Interviewer: A tyrosine on one of the target's helices sits amid a cluster of binder side chains. The target is a NusB/RsmB/TIM44 domain-containing protein from Spiroplasma, possibly just one domain of it.

Its sequence is: MTQREIRIDIINLLYRHFVLNNSISQTKQESFDFSQSVRTEEEINKVIQILDHLEQIIADINQNLKPGWVFERLSNYHKAVLVYSVYEIKELHTSRAIVINEALEIVKKYGEDEDYSYLNKVLDQV

The starting 66-residue minibinder is: MKLRTREEVRAYIAELKERAARIERDSEEILEKEPHIQAARDYYRARLRDLAEIAELVREARERLQ

Here is the predicted structure of the unmutated complex.
Amino acid sequence: MTQREIRIDIINLLYRHFVLNNSISQTKQESFDFSQSVRTEEEINKVIQILDHLEQIIADINQNLKPGWVFERLSNYHKAVLVYSVYEIKELHTSRAIVINEALEIVKKYGEDEDYSYLNKVLDQV
Amino acid sequence: MKLRTREEVRAYIAELKERAARIERDSEEILEKEPHIQAARDYYRARLRDLAEIAELVREARERLQ
């Protein structure tokens, strides 16, 4: 799998988590509902790391939103993209330039026709 | 290679059916909540493939009970 494919797969799992308003425990359990041939051990470990730190990742995002904005009111797809992107910057140490470029391309392709320009600012500041 | 009792096979079938029900319910809910999001439509389509795989596993397991 390419890095973009891994990003998209994990972002889709996080998107599901937010749309369904699932508990972290439920999302962990349900991440294995599909064929194991779809996910490697490396990918599963990333999912677990993200979910284990989810509260802190959300807090980091909240600190970098505009006044009056809160993570909980963002579109669910933007939530998923931001969570994975912050994880990649802070835990995987992927360069901000790469992470921001990937996040914007993914959101443009798979997200709704919503204003996503703010994602750049948030990811540049975290 | 594997020996399974009829009770174990029935439990396996029940587990597969429960998994299929969760997948169907969750995929329908996502699509109902966000029908305009490409990611929601892609998720639903992928889950149809998973449901078909589970249905085949159920059919195969039922043949073991014959």
């Amino acid at each position: 799998m390419t890095q973009r494919e891994i990003r998209i797969d994990i972002i889709n799992l996080l998107y599901r988590h937010f749309v369904l308003n699932n508990s972290i425990s439920q999302t962990k359990q349900e991440s294995f509902d599909f064929s194991q041939s779809v996910r490697t051990e490396e990918e599963i470990n990333k999912v677990i790391q993200i979910l284990d730190h989810l509260e802190q990742i959300i807090a980091d995002i909240n600190q970098n939103l505009k006044p009056g904005w809160v993570f909980e009111r963002l579109s669910n797809y933007h939530k998923a993209v931001l969570v994975y992107s912050v994880y990649e910057i802070k835990e995987l140490h992927t360069s901000r330039a790469i992470v921001i470029n990937e996040a914007l391309e993914i959101v443009k392709k798979y997200g709704e026709d919503e204003d996503y320009s703010y994602l750049n600012k948030v990811l540049d500041q975290v | 290679m594997k020996l399974r009792t009829r009770e174990e096979v029935r439990a396996y079938i029940a587990e597969l059916k429960e998994r299929a029900a969760r997948i169907e319910r969750d995929s329908e809910e996502i699509l109902e909540k966000e029908p305009h999001i490409q990611a929601a439509r892609d998720y639903y389509r992928a889950r149809l493939r998973d449901l078909a795989e589970i249905a085949e596993l159920v059919r195969e397991a039922r043949e073991r009970l014959q």

How do they meet?

Designer: That tyrosine is Tyr15. The binder lays two helices and their connecting loop over it and the target's nearby Arg16, Val19 and Leu20. Every structure and outcome here comes from computer prediction, with nothing measured at the bench.

Interviewer: If the binder's Gln38→Lys mutant were built, would it beat the starting design?

Designer: Most likely yes, so it becomes the running best. At the start of the second helix, lysine rests against the target's Tyr110 just as glutamine does. That leaves the gain unexplained, though a positive charge may suit the target's acidic Glu112 and Asp113.

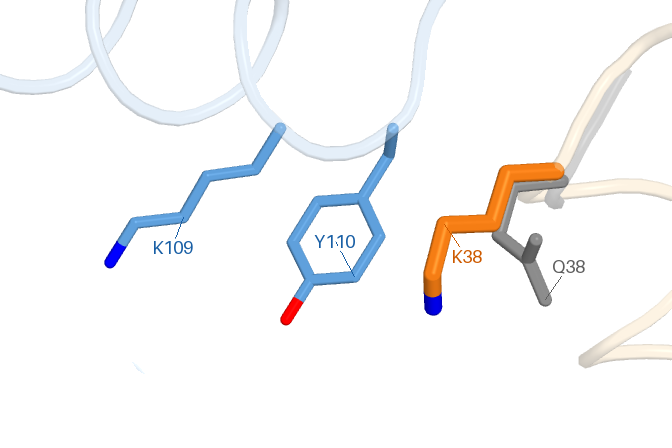
Gln38→Lys beside the target's Lys109 and Tyr110, with the old side chain gray, the new one orange and target residues blue. Here and below, any dashes link polar atoms that lie close in one sampled model; some don't hold up in repeat predictions, and the text doesn't count them.

Interviewer: Does Glu34→Gly, in the binder's loop, reduce affinity?

Designer: Yes, predicted affinity falls sharply. Glutamate hydrogen-bonds to the target's Tyr15 and Asn76 and leans on the tyrosine. Glycine has no side chain to do this, and no reliable binding arrangement emerges.

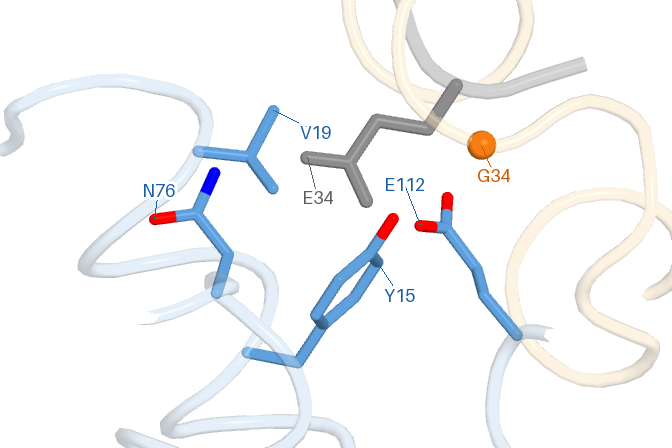
Glu34→Gly with the target's Tyr15, Val19, Asn76 and Glu112.

Interviewer: Does Glu34→Asn improve or worsen binding?

Designer: It worsens predicted binding greatly, leaving the placement uncertain. Asparagine can form hydrogen bonds, but it is shorter and uncharged, so it may not bridge the target's Tyr15 and Asn76.

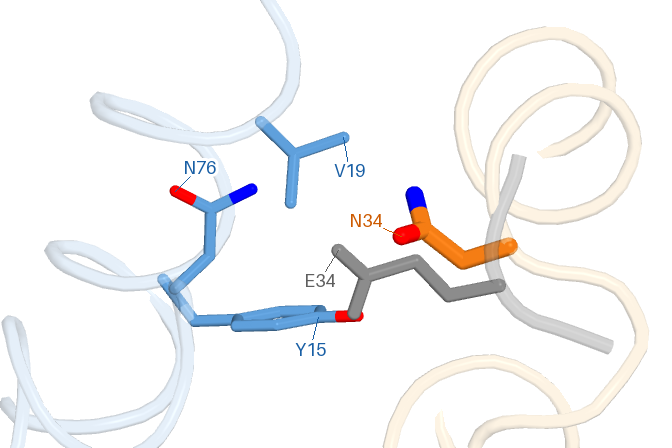
Glu34→Asn with the target's Tyr15, Val19 and Asn76.

Interviewer: Does Glu34→Ile compromise recognition of the target?

Designer: Yes, severely, in the prediction, and no convincing complex forms. Isoleucine offers a greasy surface to the target's Tyr15, but its side chain cannot accept hydrogen bonds.

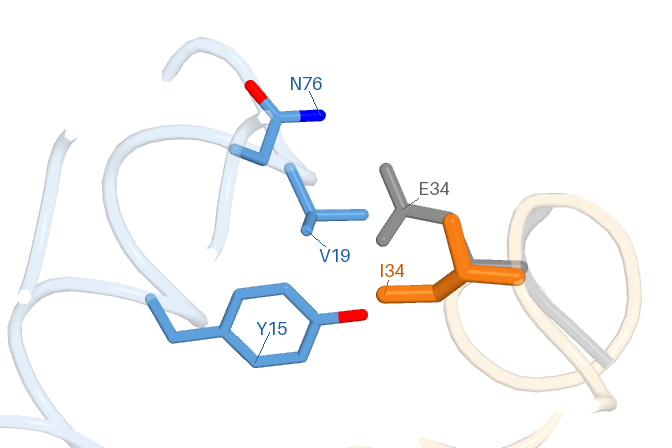
Glu34→Ile, overlaid on the earlier pose, with the target's Tyr15, Val19 and Asn76.

Interviewer: Does a mutant combining Ile37→Met, Ala40→Met and Tyr43→His hold on more tightly?

Designer: Seemingly not; its predicted grip loosens. In the binder's loop, Met37 keeps isoleucine's contact with the target's Glu112 and adds Tyr15, Tyr77 and Gly111. In the second helix, though, Met40 only grazes Tyr15, where alanine sits snugly, and His43 touches the target's Arg16 without tyrosine's hydrogen bond. No single substitution can be blamed.

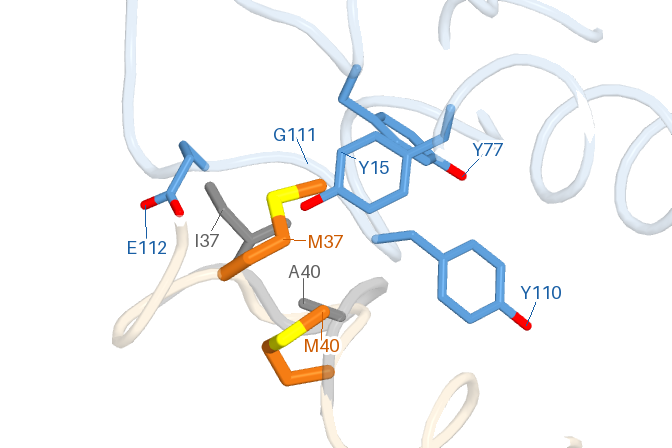
Ile37→Met and Ala40→Met with the target's Tyr15, Tyr77, Tyr110, Gly111 and Glu112.

Interviewer: Would Arg47→Leu, further along that helix, beat the running best?

Designer: Probably not; it would fall short. Neither residue touches the target consistently here, so the cause is unclear, although the binder's Ala40 loses contact with the target's Tyr15.

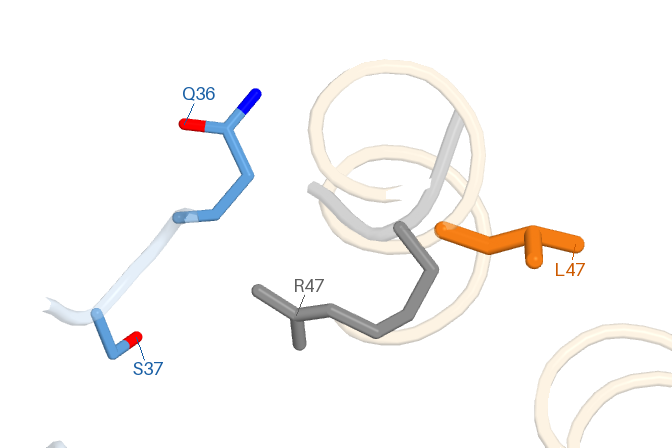
Arg47→Leu with the target's Gln36 and Ser37.

Interviewer: Does Ile30→Asn, in the binder's first helix, reduce affinity?

Designer: Yes, the expected loss is large. Isoleucine nestles against the target's Arg16, Val19 and Leu20. Polar asparagine presumably covers this largely nonpolar patch poorly, and the binder finds no dependable position.

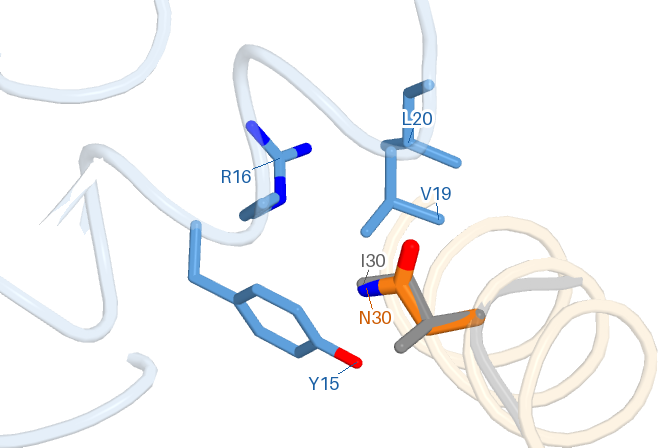
Ile30→Asn, overlaid on the earlier pose, with the target's Tyr15, Arg16, Val19 and Leu20.

Interviewer: Is binding better or worse with the binder's Lys33→Asp?

Designer: Much worse, as modelled, with no trustworthy complex. Near the end of the first helix, lysine lies against the target's Val19 and hydrogen-bonds to its backbone. Short, negative aspartate probably cannot do either job.

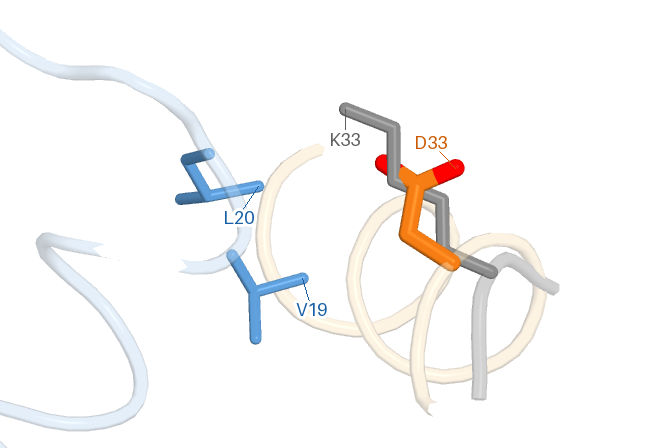
The binder's Lys33→Asp, overlaid on the earlier pose, with the target's Val19 and Leu20.

Interviewer: Does Glu29→Val compromise recognition?

Designer: No, predicted recognition is about the same, and the running best stays. Both side chains touch the target's Leu20 from the first helix, so the charge seems dispensable. Elsewhere, contacts are traded: the binder's Ala40 backbone gains a hydrogen bond to the target's Tyr15, for instance, while its Lys33 loses the one to Val19.

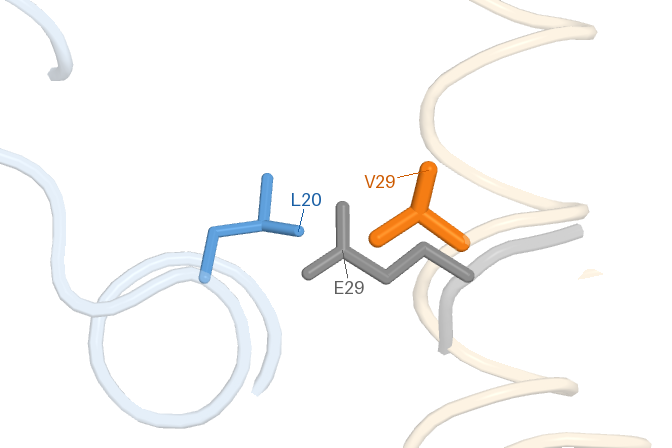
Glu29→Val beside the target's Leu20.

Interviewer: Does the binder grip more tightly with Ile30→Glu, Lys38→Asn and Ala40→Asp together?

Designer: Seemingly not; the modelled grip is far looser and the placement unreliable. The original residues meet the target at the Val19 patch, Tyr110 and Tyr15, respectively. Burying new negative charges could be costly, but the three effects cannot be separated.

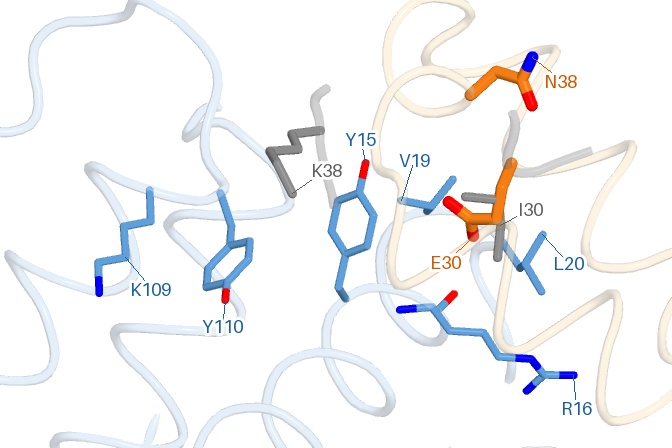
The binder's Ile30→Glu and Lys38→Asn, overlaid on the earlier pose, with the target's Tyr15, Arg16, Val19, Leu20, Lys109 and Tyr110.

Interviewer: Would a Glu34→Leu mutant outdo the running best?

Designer: Probably not; it would fall far short, with no credible docking. Leucine branches differently from isoleucine, but it likewise cannot replace glutamate's hydrogen bonds to the target's Tyr15 and Asn76.

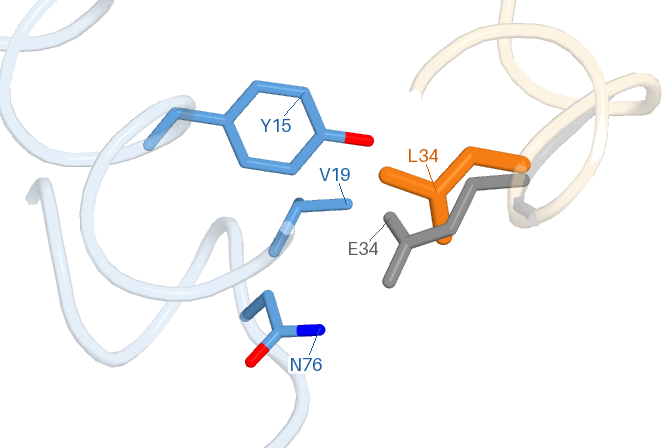
Glu34→Leu, overlaid on the earlier pose, with the target's Tyr15, Val19 and Asn76.

Interviewer: Does Ile37→Met alone reduce affinity?

Designer: No, it raises predicted affinity and joins Lys38 in the running best. Methionine keeps isoleucine's contact with the target's Glu112, and its flexibility may let the loop settle better. The binder's Arg19 and Glu34 now touch the target's Asp33 and Val19, respectively. The binder's Ala40 backbone gains a hydrogen bond to Tyr15, while its Ala39 loses one to Tyr110. Similar shifts accompany the neutral Glu29→Val, so they don't fully explain the gain. The earlier triple mutant containing Met37 likely suffers from one or both of its other substitutions.

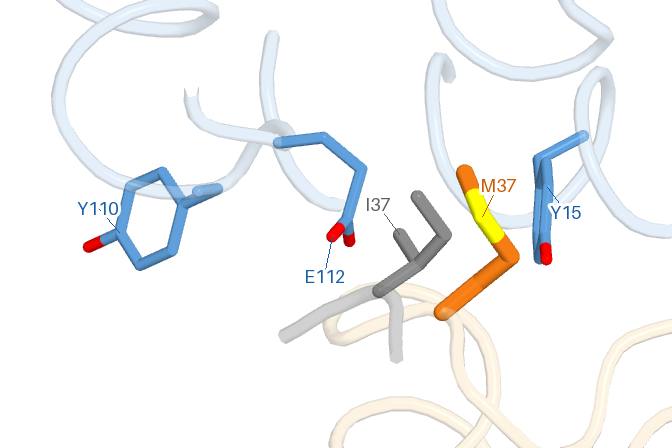
Ile37→Met with the target's Tyr15, Tyr110 and Glu112.

Interviewer: Does Glu34→Met help or hurt binding?

Designer: It hurts predicted binding badly, and the complex becomes uncertain. Methionine roughly matches glutamate's reach toward the target's Tyr15, Val19 and Asn76, but hydrogen-bonds poorly. Together with the other replacements here, this suggests that length and polar bonding are both needed.

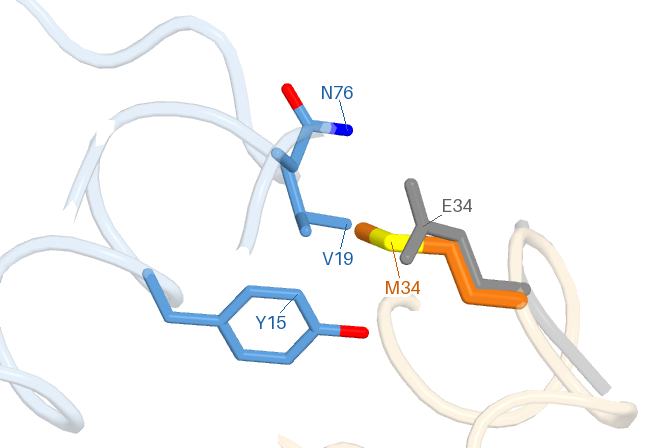
Glu34→Met, overlaid on the earlier pose, with the target's Tyr15, Val19 and Asn76.

Interviewer: Does Arg22→Glu impair recognition?

Designer: Yes, computed recognition suffers heavily. From the binder's first helix, arginine forms a salt bridge with the target's Asp33. Glutamate makes no lasting contact, plausibly because like charges repel, and the binder's Ala40 also slips off the target's Tyr15.

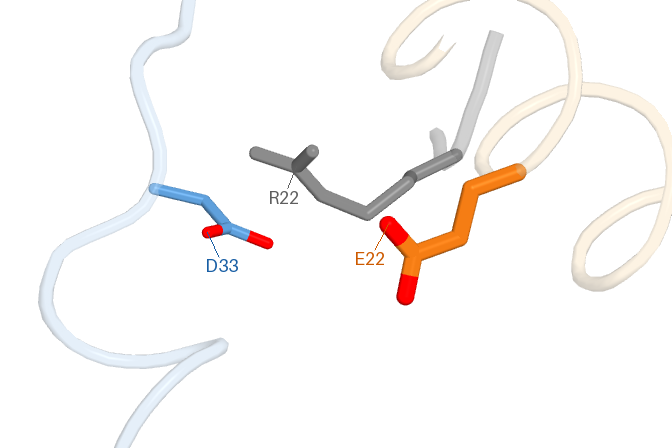
Arg22→Glu near the target's Asp33.

Interviewer: Does the Arg47→Gln mutant hold on more tightly?

Designer: Seemingly not; its predicted hold weakens. In the current running best, arginine lies against the target's Phe34, a contact glutamine doesn't sustain. The salt bridge from the binder's Asp26 to the target's Arg16 also disappears, as does the binder's Ala40 hydrogen bond to Tyr15. Since leucine also falls short, arginine's length or charge may steady the arrangement.

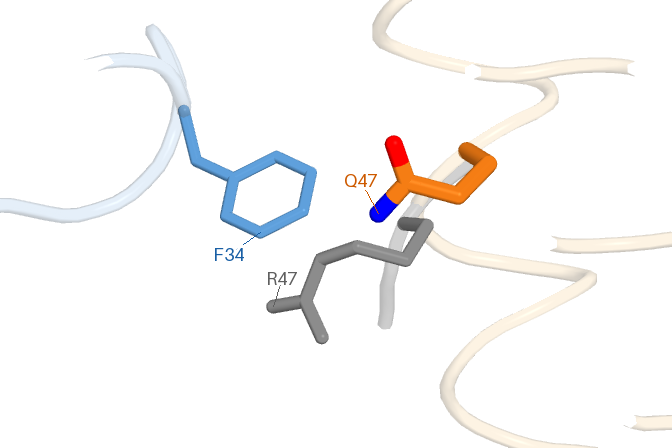
Arg47→Gln near the target's Phe34.

Interviewer: If Met37→Asp were built, would it beat the running best?

Designer: Probably not; it would trail by a wide margin. The binder adopts a different pose, with aspartate making no stable target contact. Methionine rests on the target's Glu112, which would likely repel another acid.

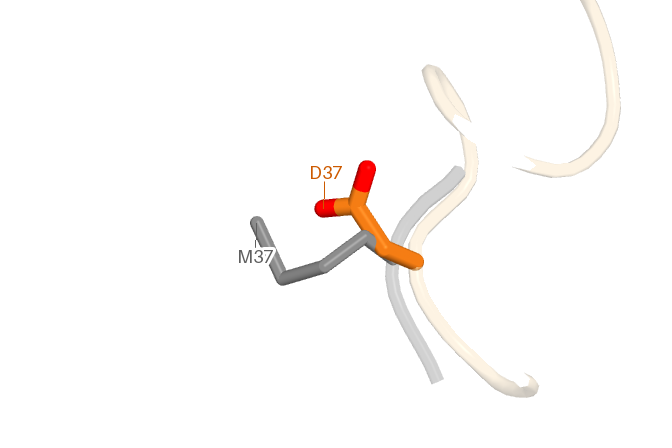
Met37→Asp, with the old binder overlaid on the new pose and no target residue close enough to draw.

Interviewer: Does Met37→Pro lower affinity?

Designer: Yes, predicted affinity drops steeply, and no pose is convincing. Proline constrains the backbone, so it may distort the loop as well as give up methionine's contact with the target's Glu112.

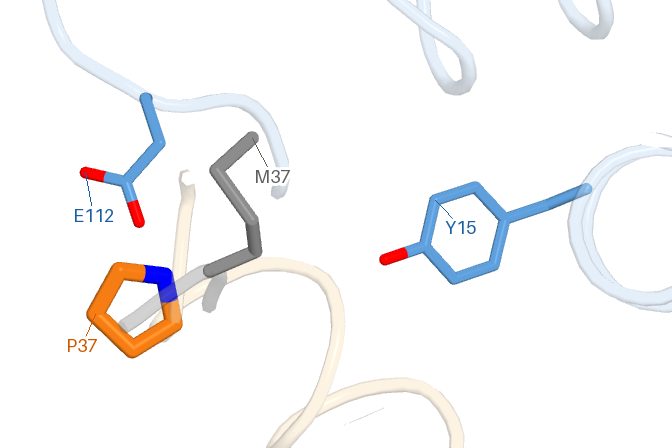
Met37→Pro with the target's Tyr15 and Glu112.

Interviewer: Does Asp50→Glu, in the second helix, improve or worsen binding?

Designer: It worsens it, by prediction. Aspartate just brushes the target's Phe34, and the longer glutamate brushes both Phe34 and Gln36. The binder's Asp26 gains packing against the target's Arg16, while its Ala40 loses packing against Tyr15. These small shifts give no clear explanation.

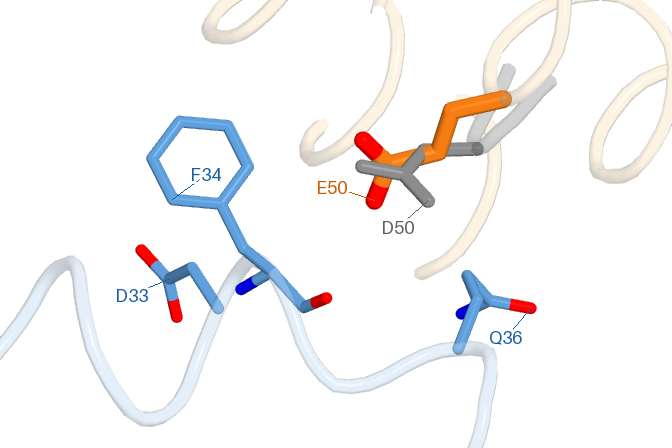
Asp50→Glu with the target's Asp33, Phe34 and Gln36.

Interviewer: Do Lys2→Asn, Glu28→Arg and Asp42→Ser together compromise recognition?

Designer: No, predicted recognition improves, and all three enter the running best. Binder positions 2, near the chain's start, and 28, in the first helix, make no persistent target contact before or after. In the second helix, Ser42 settles against the target's Tyr110, which aspartate only skims. The binder's Lys38 moves its hydrogen bond from the target's Lys109 backbone to that of Gly111 and now touches Glu112. The binder's Ala39 regains its backbone bond to Tyr110. Shedding negative charge may help, but no substitution can be credited alone.

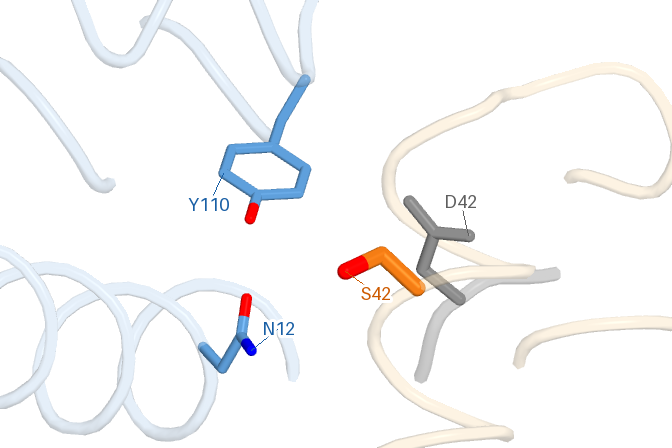
Asp42→Ser with the target's Asn12 and Tyr110.

Interviewer: Which design comes out best overall?

Designer: That one, carrying Lys2→Asn, Glu28→Arg, Ile37→Met, Gln38→Lys and Asp42→Ser. It is predicted to bind far better than the start, with a confidently modelled interface.

Its sequence is: MNLRTREEVRAYIAELKERAARIERDSREILEKEPHMKAARSYYRARLRDLAEIAELVREARERLQ

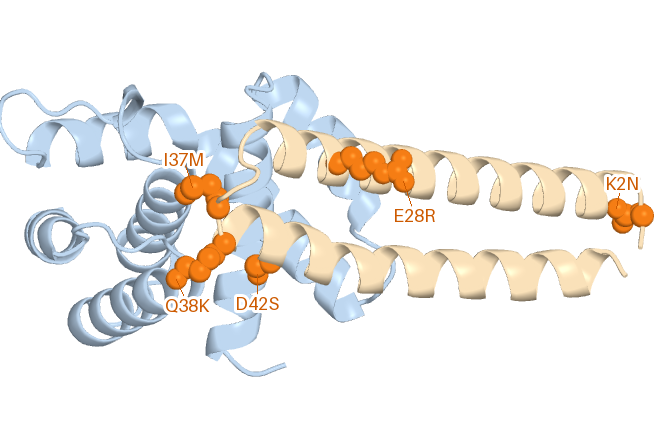
The whole final complex, with the target pale blue, the binder pale orange and side chains that differ from the start as orange spheres.

Interviewer: So what does this target want from a binder?

Designer: The predictions favor glutamate at binder position 34, hydrogen-bonding to the target's Tyr15 and Asn76; every replacement tried does far worse. They also favor hydrophobic Ile30 over the target's Val19 and Leu20, long Lys33 beside Val19, and positive Arg22 opposite the target's Asp33.

Around the target's Tyr110 and Glu112, they prefer methionine at binder position 37 and lysine at 38. Serine at 42 looks useful, and Ala40 and Tyr43 seem worth keeping near the target's Tyr15 and Arg16, though those three are changed only in combinations. The binder's Arg47 and Asp50 do better than their replacements despite modest contact, while position 29 tolerates valine.

The predictions argue against acids at binder positions 22, 33 and 37, a polar side chain at 30, proline at 37, and trading Glu34's hydrogen bonds for nonpolar bulk.